The target is an HPt domain-containing protein from unclassified Bacteroidota.

Target sequence: MSTQEPKPYNLKKLSGFLGDDPQQVVEMIGLFLETIPPELVLLKENAARGCFDEVATIAHRIKPSLDVFDLQQAMKVIRTLELFSKDGATQREVPALVEELTVTLQYALKIMADELRH

Starting nanobody, numbered sequentially rather than by an antibody scheme: QVQLVESGGGLVQAGGSLRLSCAASGSTSGIFLMGWYRQAPGKQREVVATSTDAGFTTYADSVKGRFTISRDNDKNTVDLQMNNLKPEDTADYYCRALKLLSGDDSEFYWGQGTQVTVSS

In silico complex, binder last:
């Protein structure tokens, strides 16, 4: 059954690289689903502690994974998060951006996990 | 622009080992995926192994347990350790890279290939 809702991600970049082996695409999705939640925990913890250099480092580290899955909404948020974490004038906004990123990614991860089971 | 240069191919007896290396040069910032493809004579090119810049790896079923991909981001290299080689592993092996650009853009790059021949 096809859905009418736009997906929060697509596989164009990843399948362009792995397109001859759909099992490797599935494995890469599985790795993403395993690795992102711990990174979100670290983001929340460092934001709450005011460790904004660490927030920027974590954001920079996970951003390519969001890009390859074309997670456009999450990409907008994480770019702002990384930028604001590096600038003292904007650091007070960081906890709210981490929460926005978390909600955005948790929704995407759920959709990706549901589709992986198909 | 990125240039990919493979090395390490050659002739080896079945059961033997080879190590392939791919060096990336040029504007290498933004390379997210590096991996190895192979093309046997008369066959379509197939992906063999892939590594992300964080070191996560995937493999074709036909090589799992025998091949190991490893990546060195400081040297901009990706290696493929091939153990317990079989005649069906005979192919041209190509390095491939996916570079993520600003915005939604990306670029794919291929090396020129290195030949592996596994004799029985």
């Amino acid at each position: 059954m096809s859905t009418q809702e736009p997906k929060p991600y697509n596989l164009k970049k990843l399948s362009g690289f792995l397109g001859d082996d759909p099992q490797q695409v599935v494995e890469m999705i599985g790795l993403f689903l395993e690795t992102i939640p711990p990174e979100l925990v670290l983001l929340k913890e460092n934001a709450a502690r005011g460790c904004f250099d660490e927030v920027a480092t974590i954001a920079h580290r996970i951003k390519p994974s969001l890009d390859v899955f074309d997670l456009q909404q999450a990409m907008k948020v994480i770019r702002t998060l990384e930028l604001f974490s590096k600038d003292g004038a904007t650091q007070r906004e960081v906890p709210a951006l981490v929460e926005e990123l978390t909600v955005t990614l948790q929704y995407a991860l759920k959709i990706m996990a549901d589709e992986l089971r198909h | 622009q990125v240039q990919l240069v493979e090395s390490g191919g050659g002739l080896v007896q079945a059961g033997g080992s080879l190590r392939l290396s791919c060096a990336a040069s040029g504007s290498t910032s933004g390379i997210f995926l590096m991996g190895w493809y192979r093309q046997a004579p008369g066959k379509q090119r197939e992906v063999v192994a892939t590594s992300t810049d964080a070191g996560f790896t995937t493999y074709a079923d036909s090589v799992k347990g025998r091949f190991t991909i490893s990546r060195d981001n400081d040297k901009n290299t990706v290696d493929l350790q091939m153990n317990n080689l079989k005649p069906e592993d005979t192919a041209d092996y190509y390095c491939r890279a996916l570079k993520l650009l600003s915005g939604d853009d990306s670029e794919f790059y291929w090396g020129q290939g290195t030949q592996v021949t596994v004799s029985s």

All structures here are computed, and each reported effect reflects a prediction about the interface rather than a measurement.

The first mutant is Leu33Phe, in CDR1, and predicted affinity decreases sharply. The original leucine lies against target Phe17, whereas the mutant yields no reliable binding pose. A rigid aromatic ring may need more room than this site offers.

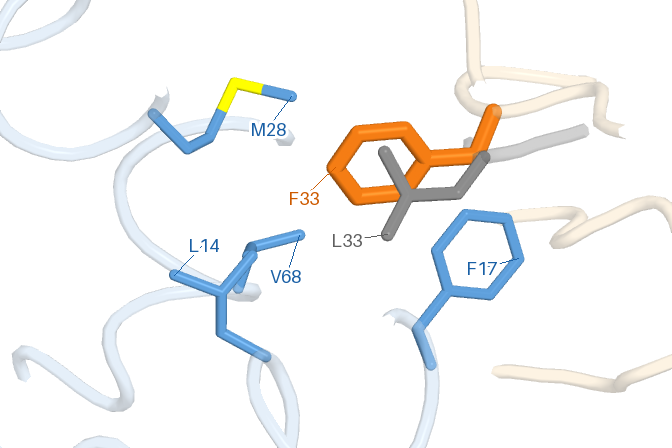
Leu33Phe near target Leu14, Phe17, Met28 and Val68, with the old side chain gray, the new one orange and target residues blue. Here and below, any dashes link polar atoms that lie close in one sampled model; the text counts only contacts that most of the models share.

With Phe32Ser, also in CDR1, predicted binding is much weaker. The phenylalanine rests on target Pro64, Ser65 and Val68, a mostly nonpolar patch of helix. Serine keeps Pro64 and forms a hydrogen bond to target Asp67, but it gives up Ser65 and Val68, and binder Leu100 also leaves Pro64. The new polar contact apparently cannot replace the ring's coverage.

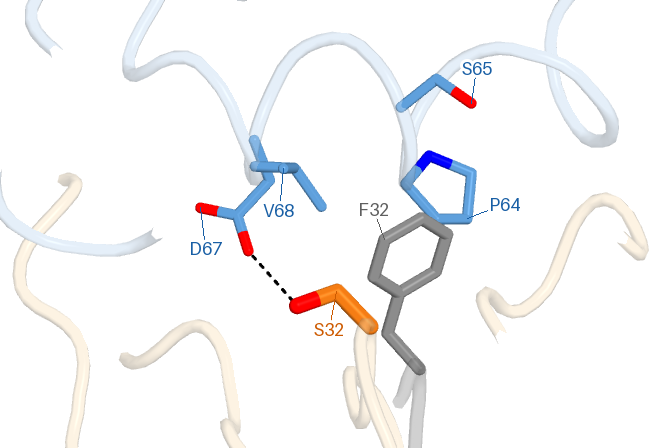
Phe32Ser with target Pro64, Ser65, Asp67 and Val68.

The next mutant combines Thr57Ile in CDR2 with Leu100Phe and Leu101Asn in CDR3. The predicted effect is strongly negative. In the starting design, Thr57 and Leu101 only graze target Leu31 and Asp67, respectively, while Leu100 sits against target Pro64 and Asp67. That makes position 100 a plausible cause, but the mutant cannot be placed with confidence, and the substitutions cannot be separated here.

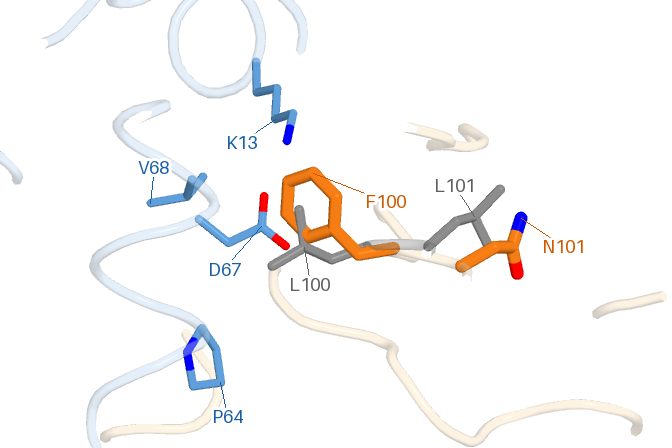
Leu100Phe and Leu101Asn, laid onto the earlier design's pose, with target Lys13, Pro64, Asp67 and Val68.

Arg96Gly, at the base of CDR3, brings a large decrease in predicted affinity. Arginine forms a hydrogen bond to the backbone of target Gly16 and lies along target Phe17. Glycine loses the bond and hardly reaches the ring, and the nanobody adopts a different pose. The long side chain and its polar tip probably help fix the binder's orientation.

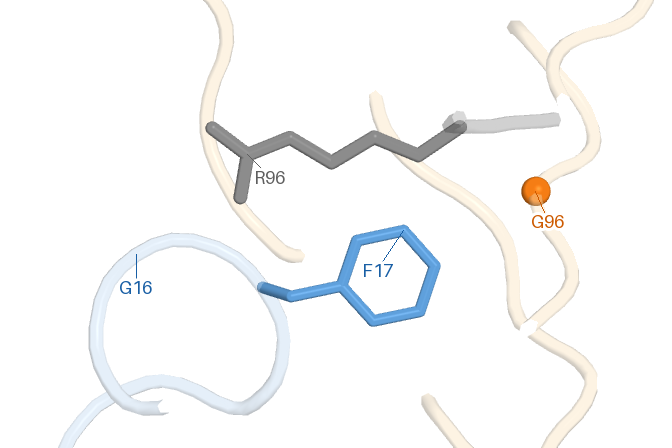
Arg96Gly with target Gly16 and Phe17.

For Phe32Tyr in CDR1, predicted affinity increases. Tyrosine preserves the ring's contacts with target Pro64, Ser65 and Val68 and adds a hydrogen bond to Ser65. Unlike serine at this position, it supplies a hydroxyl without giving up the aromatic surface, which likely explains the gain. This mutant becomes the running best.

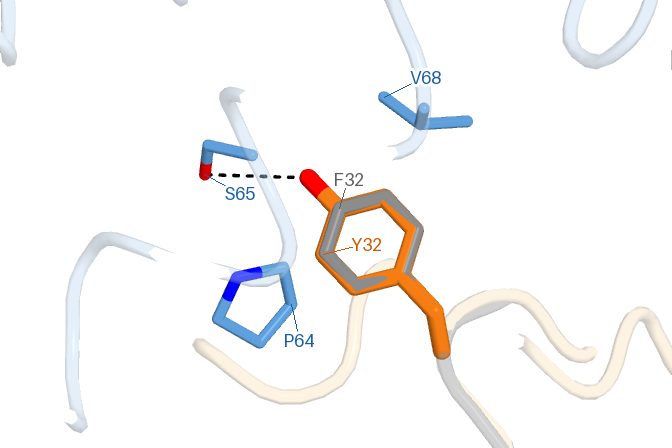
Phe32Tyr with target Pro64, Ser65 and Val68.

Leu98Tyr, in CDR3, makes predicted binding weaker. Leucine contacts target Phe17, and tyrosine keeps that contact while reaching target Val68 and forming a hydrogen bond to target Asp67. However, binder Tyr32 loses its hydrogen bond to Ser65, and binder Thr50 loses target Met28. The larger side chain seems to win its contacts at the expense of others, so Leu98 stays.

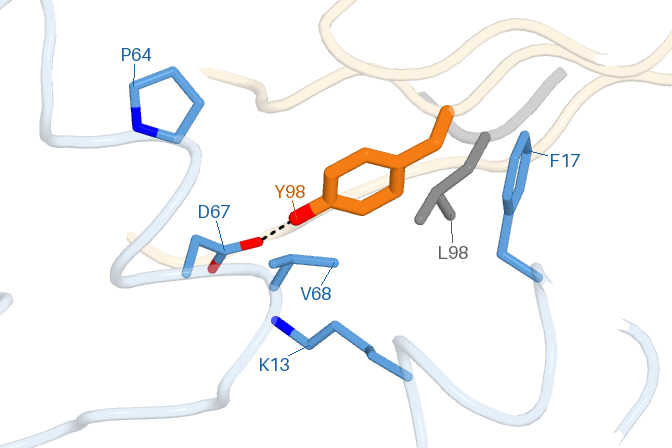
Leu98Tyr with target Lys13, Phe17, Pro64, Asp67 and Val68.

The predicted effect of Phe56Trp, in CDR2, is positive. Phenylalanine touches target Leu31 and Thr35. Tryptophan retains both, extends to Met28 and the target's own Phe32, and forms a hydrogen bond to Thr35. Its broad indole ring, which carries an NH donor, appears well suited to a hydrophobic helix face with a hydroxyl at its edge. The running best now carries Tyr32 and Trp56.

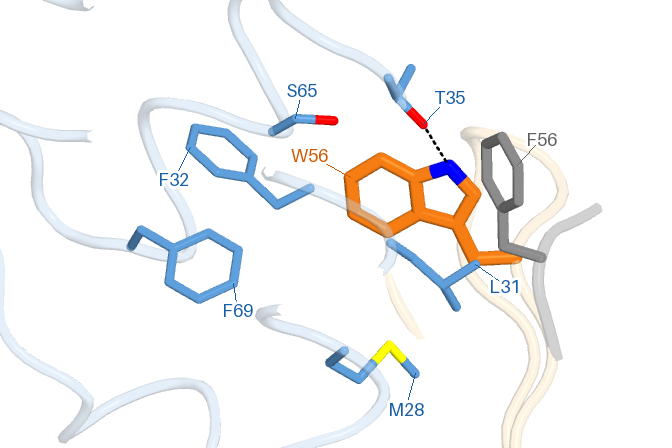
Phe56Trp with target Met28, Leu31, Phe32, Thr35, Ser65 and Phe69.

Ala97Leu, Leu100Gln and Ser106Ala are made together in CDR3, and predicted affinity decreases steeply. Beforehand, Ala97 is at the fringe of target Phe17, Leu100 meets target Pro64 and Asp67, and Ser106 touches target Lys13. No dependable pose emerges afterward. Added bulk at 97 or a polar amide against the proline could be responsible, but neither is tested alone.

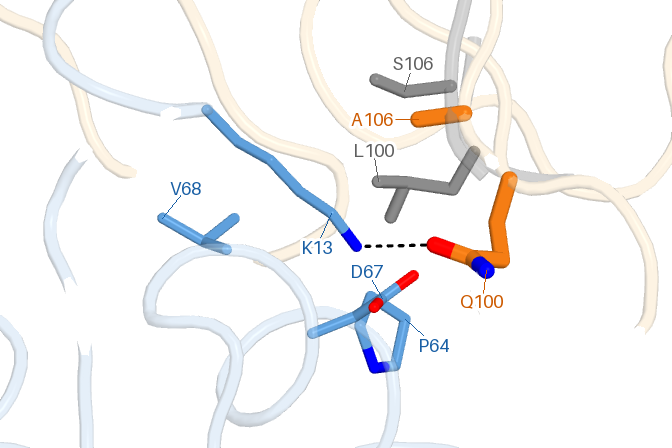
Leu100Gln and Ser106Ala with target Lys13, Pro64, Asp67 and Val68.

Another mutant joins Leu33Val in CDR1 to Leu101Phe and Ser106Asp in CDR3, and its predicted binding is far weaker. Valine still touches target Phe17. Phe101 spreads over target Lys63, Pro64, Asp67 and Met75, where leucine only brushed Asp67. Meanwhile, Asp106 loses serine's contact with target Lys13 despite the complementary charge, and binder Tyr32 no longer rests on Ser65. The added contacts evidently do not compensate, though no single substitution can be blamed.

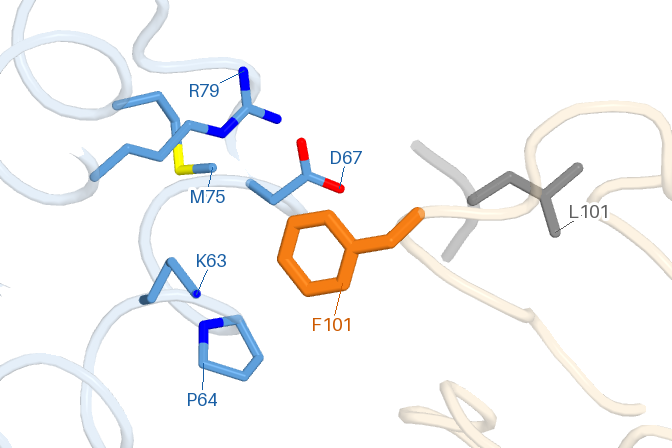
Leu101Phe with target Lys63, Pro64, Asp67, Met75 and Arg79.

Thr57Ser, in CDR2, leaves predicted affinity essentially unchanged. Either residue makes only glancing contact with target Leu31, so threonine's methyl group probably contributes little. The running best keeps Thr57.

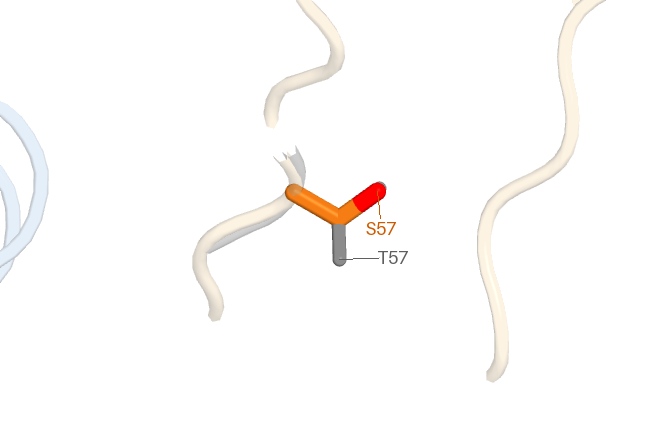
Thr57Ser, with no target residue close enough to be drawn.

With Leu33Ala in CDR1 and Asp104Gly and Ser106Ala in CDR3, predicted binding is stronger. Asp104 sits near target Asp67 and Asp70, and glycine removes that meeting of negative charges while keeping the backbone hydrogen bond to target Lys13. Ala33 still touches target Phe17, and Ala106 still touches Lys13. Binder Phe108 gains contact with Lys13, while binder Thr50 loses target Met28. Relief of repulsion is a reasonable explanation, but the credit belongs to the combination, and all three substitutions enter the running best.

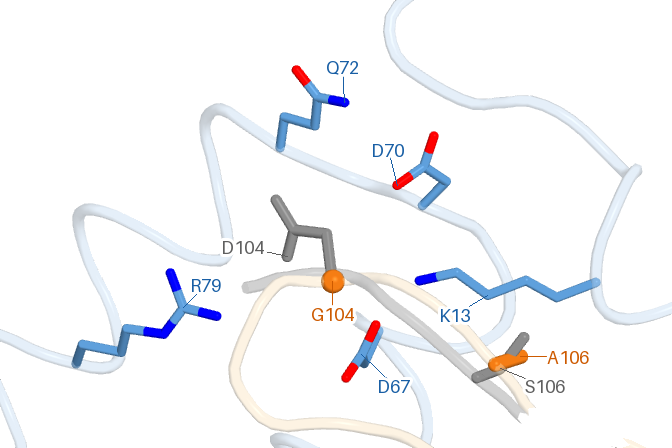
Asp104Gly and Ser106Ala with target Lys13, Asp67, Asp70, Gln72 and Arg79.

For Ala106Phe in CDR3, the predicted effect is about neutral. The ring adds target Lys12 to alanine's contact with Lys13, and binder Arg96 gains a hydrogen bond to the backbone of target Phe17, but binder Phe108 loses Lys13. These changes may roughly cancel. Ala106 is retained.

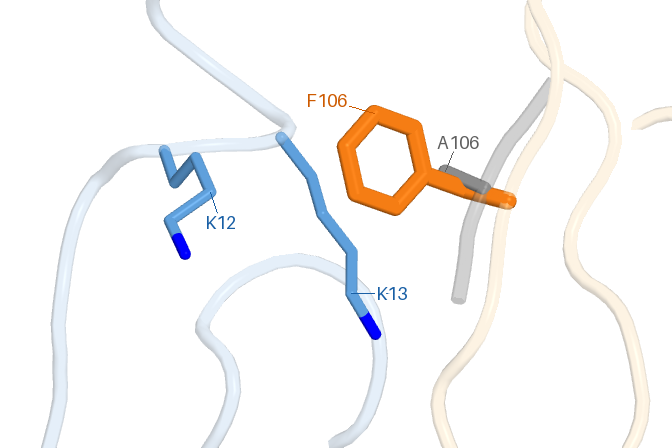
Ala106Phe with target Lys12 and Lys13.

Predicted affinity decreases greatly with Tyr32Val in CDR1. Valine touches only target Asp67, giving up tyrosine's contacts with Pro64, Ser65 and Val68 and its hydrogen bond to Ser65. Binder Thr52 and Ala54 pick up contacts on that patch, but Trp56 loses its bond to target Thr35 and Leu100 leaves Pro64. Together with the serine result, this suggests that position 32 needs an aromatic ring, and that a small side chain falls short whether polar or hydrophobic.

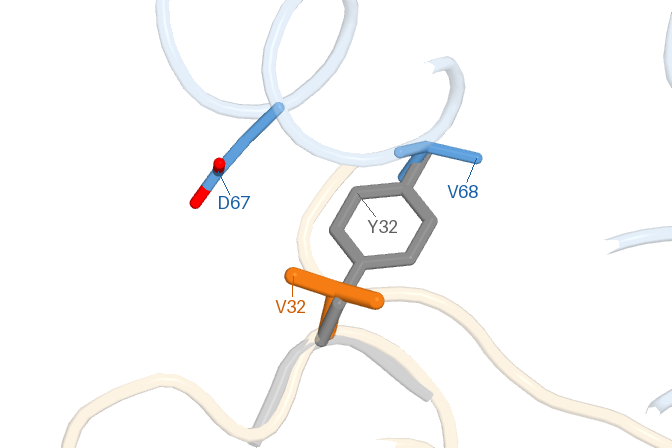
Tyr32Val, with the old binder laid onto the new pose, beside target Asp67 and Val68.

Ala54Asp, in CDR2, has a strongly negative predicted effect. Alanine makes only marginal contact with target Ser65, and the mutant has no trustworthy pose, so the contacts do not explain the result. There may be too little room or too little water here for a carboxylate.

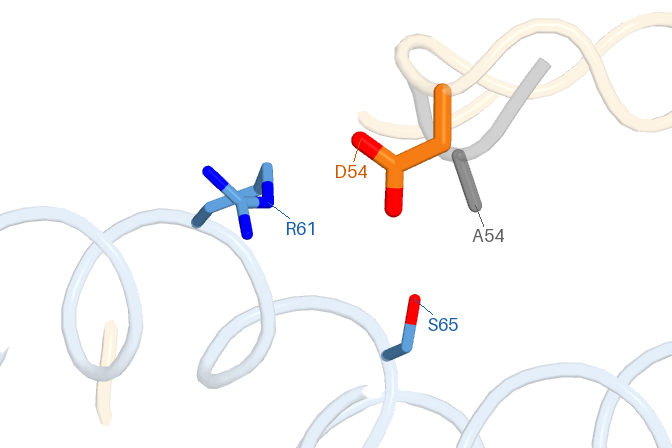
Ala54Asp, laid onto the earlier design's pose, with target Arg61 and Ser65.

Thr57Ser is tried again on the updated running best, and predicted binding is about the same. Both side chains again just skim target Leu31, consistent with a peripheral role for this CDR2 position. The substitution is not carried forward.

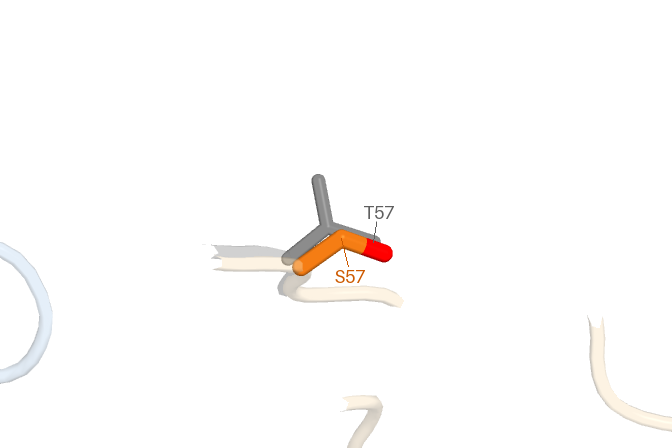
Thr57Ser on the updated design, with no target residue near enough to show.

When the substitution is Leu100Ile, in CDR3, predicted affinity decreases. Leucine lies against target Pro64 and Asp67, while isoleucine keeps Asp67 and trades Pro64 for Val68. The two side chains have the same size and similar hydrophobicity, so shape is the likely issue: branching next to the backbone may fit this helix less well.

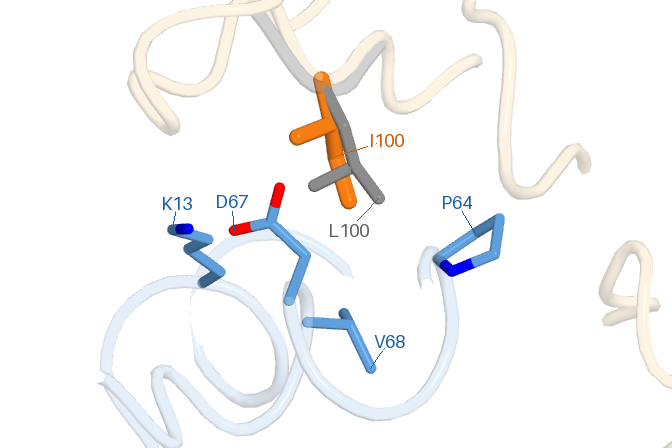
Leu100Ile with target Lys13, Pro64, Asp67 and Val68.

Leu100Phe, now on its own, gives much weaker predicted binding. The ring keeps leucine's contacts with target Pro64 and Asp67 and adds Val68. Elsewhere, binder Trp56 gains target Ser65 and binder Phe108 loses target Lys13. These changes do not readily explain so large a drop, but along with the isoleucine result they suggest a site that is particular about shape. This substitution could also account for the poor showing of the earlier mutant that contained it.

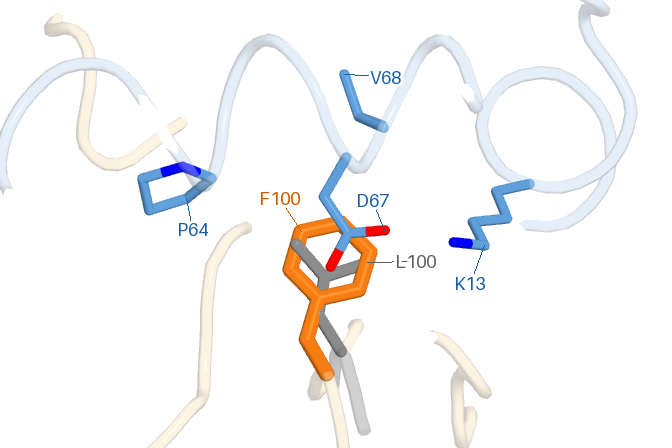
Leu100Phe with target Lys13, Pro64, Asp67 and Val68.

Thr58Tyr and Tyr59Ser in CDR2 are combined with Leu100Ile in CDR3, and the predicted effect is severely negative. In the running best, Thr58 forms a hydrogen bond to target Gln24 and touches target Met28, while Tyr59 lightly borders target Gln23, Gln24 and Glu27. In the mutant, the pose shifts and none of the substituted residues holds a stable contact. Binder Tyr37, Val47 and Thr52 lose contacts too. Leu100Ile alone costs less, so the CDR2 pair probably adds to the damage, perhaps because tyrosine is too large for threonine's place.

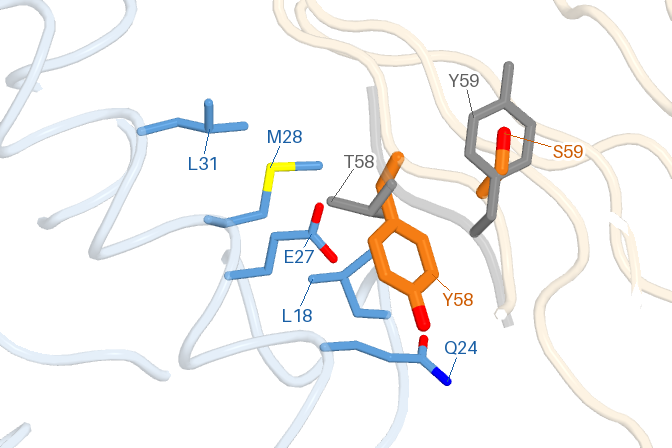
Thr58Tyr and Tyr59Ser with target Leu18, Gln24, Glu27, Met28 and Leu31.

The best design overall carries Phe32Tyr, Leu33Ala, Phe56Trp, Asp104Gly and Ser106Ala. Its predicted binding is much stronger than that of the starting nanobody, and its interface is modelled with confidence.

Final sequence: QVQLVESGGGLVQAGGSLRLSCAASGSTSGIYAMGWYRQAPGKQREVVATSTDAGWTTYADSVKGRFTISRDNDKNTVDLQMNNLKPEDTADYYCRALKLLSGGDAEFYWGQGTQVTVSS

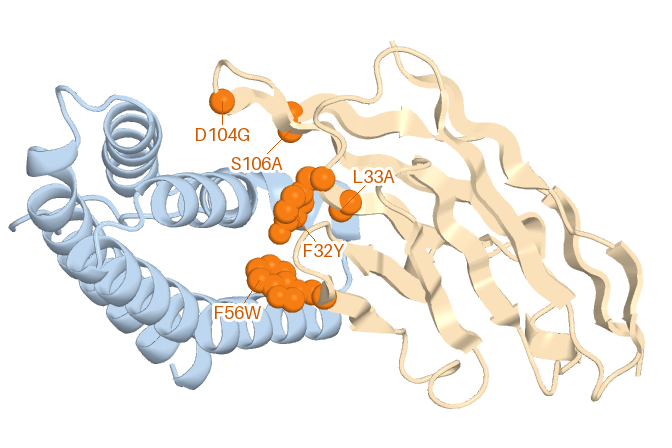
The whole final complex, with the target pale blue, the binder pale orange and the side chains that differ from the start as orange spheres.

The predictions favor a binder that covers the target's hydrophobic helix surfaces with well-fitted side chains and adds hydrogen bonds at their edges. The clearest gains are aromatic: Tyr32 covers target Pro64, Ser65 and Val68 and bonds to Ser65, while Trp56 covers target Met28, Leu31, Phe32, Thr35 and Phe69 and bonds to Thr35. Target Phe17 is surrounded by binder Ala33, Tyr37, Thr50, Arg96, Leu98 and Phe108. Here the predictions favor aliphatic side chains at 33 and 98, and arginine at 96 to reach the backbone of target Gly16. Leucine is the preferred shape at 100, against target Pro64 and Asp67.

Binder Thr58 bonds to target Gln24, and framework Lys64 forms a salt bridge with target Glu27, although neither is tested alone. An uncharged residue at 104 appears to suit the neighborhood of target Asp67 and Asp70, while positions 57 and 106 tolerate some variation. The predictions argue against small side chains at 32, glycine at 96, aromatic rings at 33, 98 or 100, isoleucine at 100 and aspartate at 54. Added bulk is favored where it extends the existing fit and leaves the other interactions in place.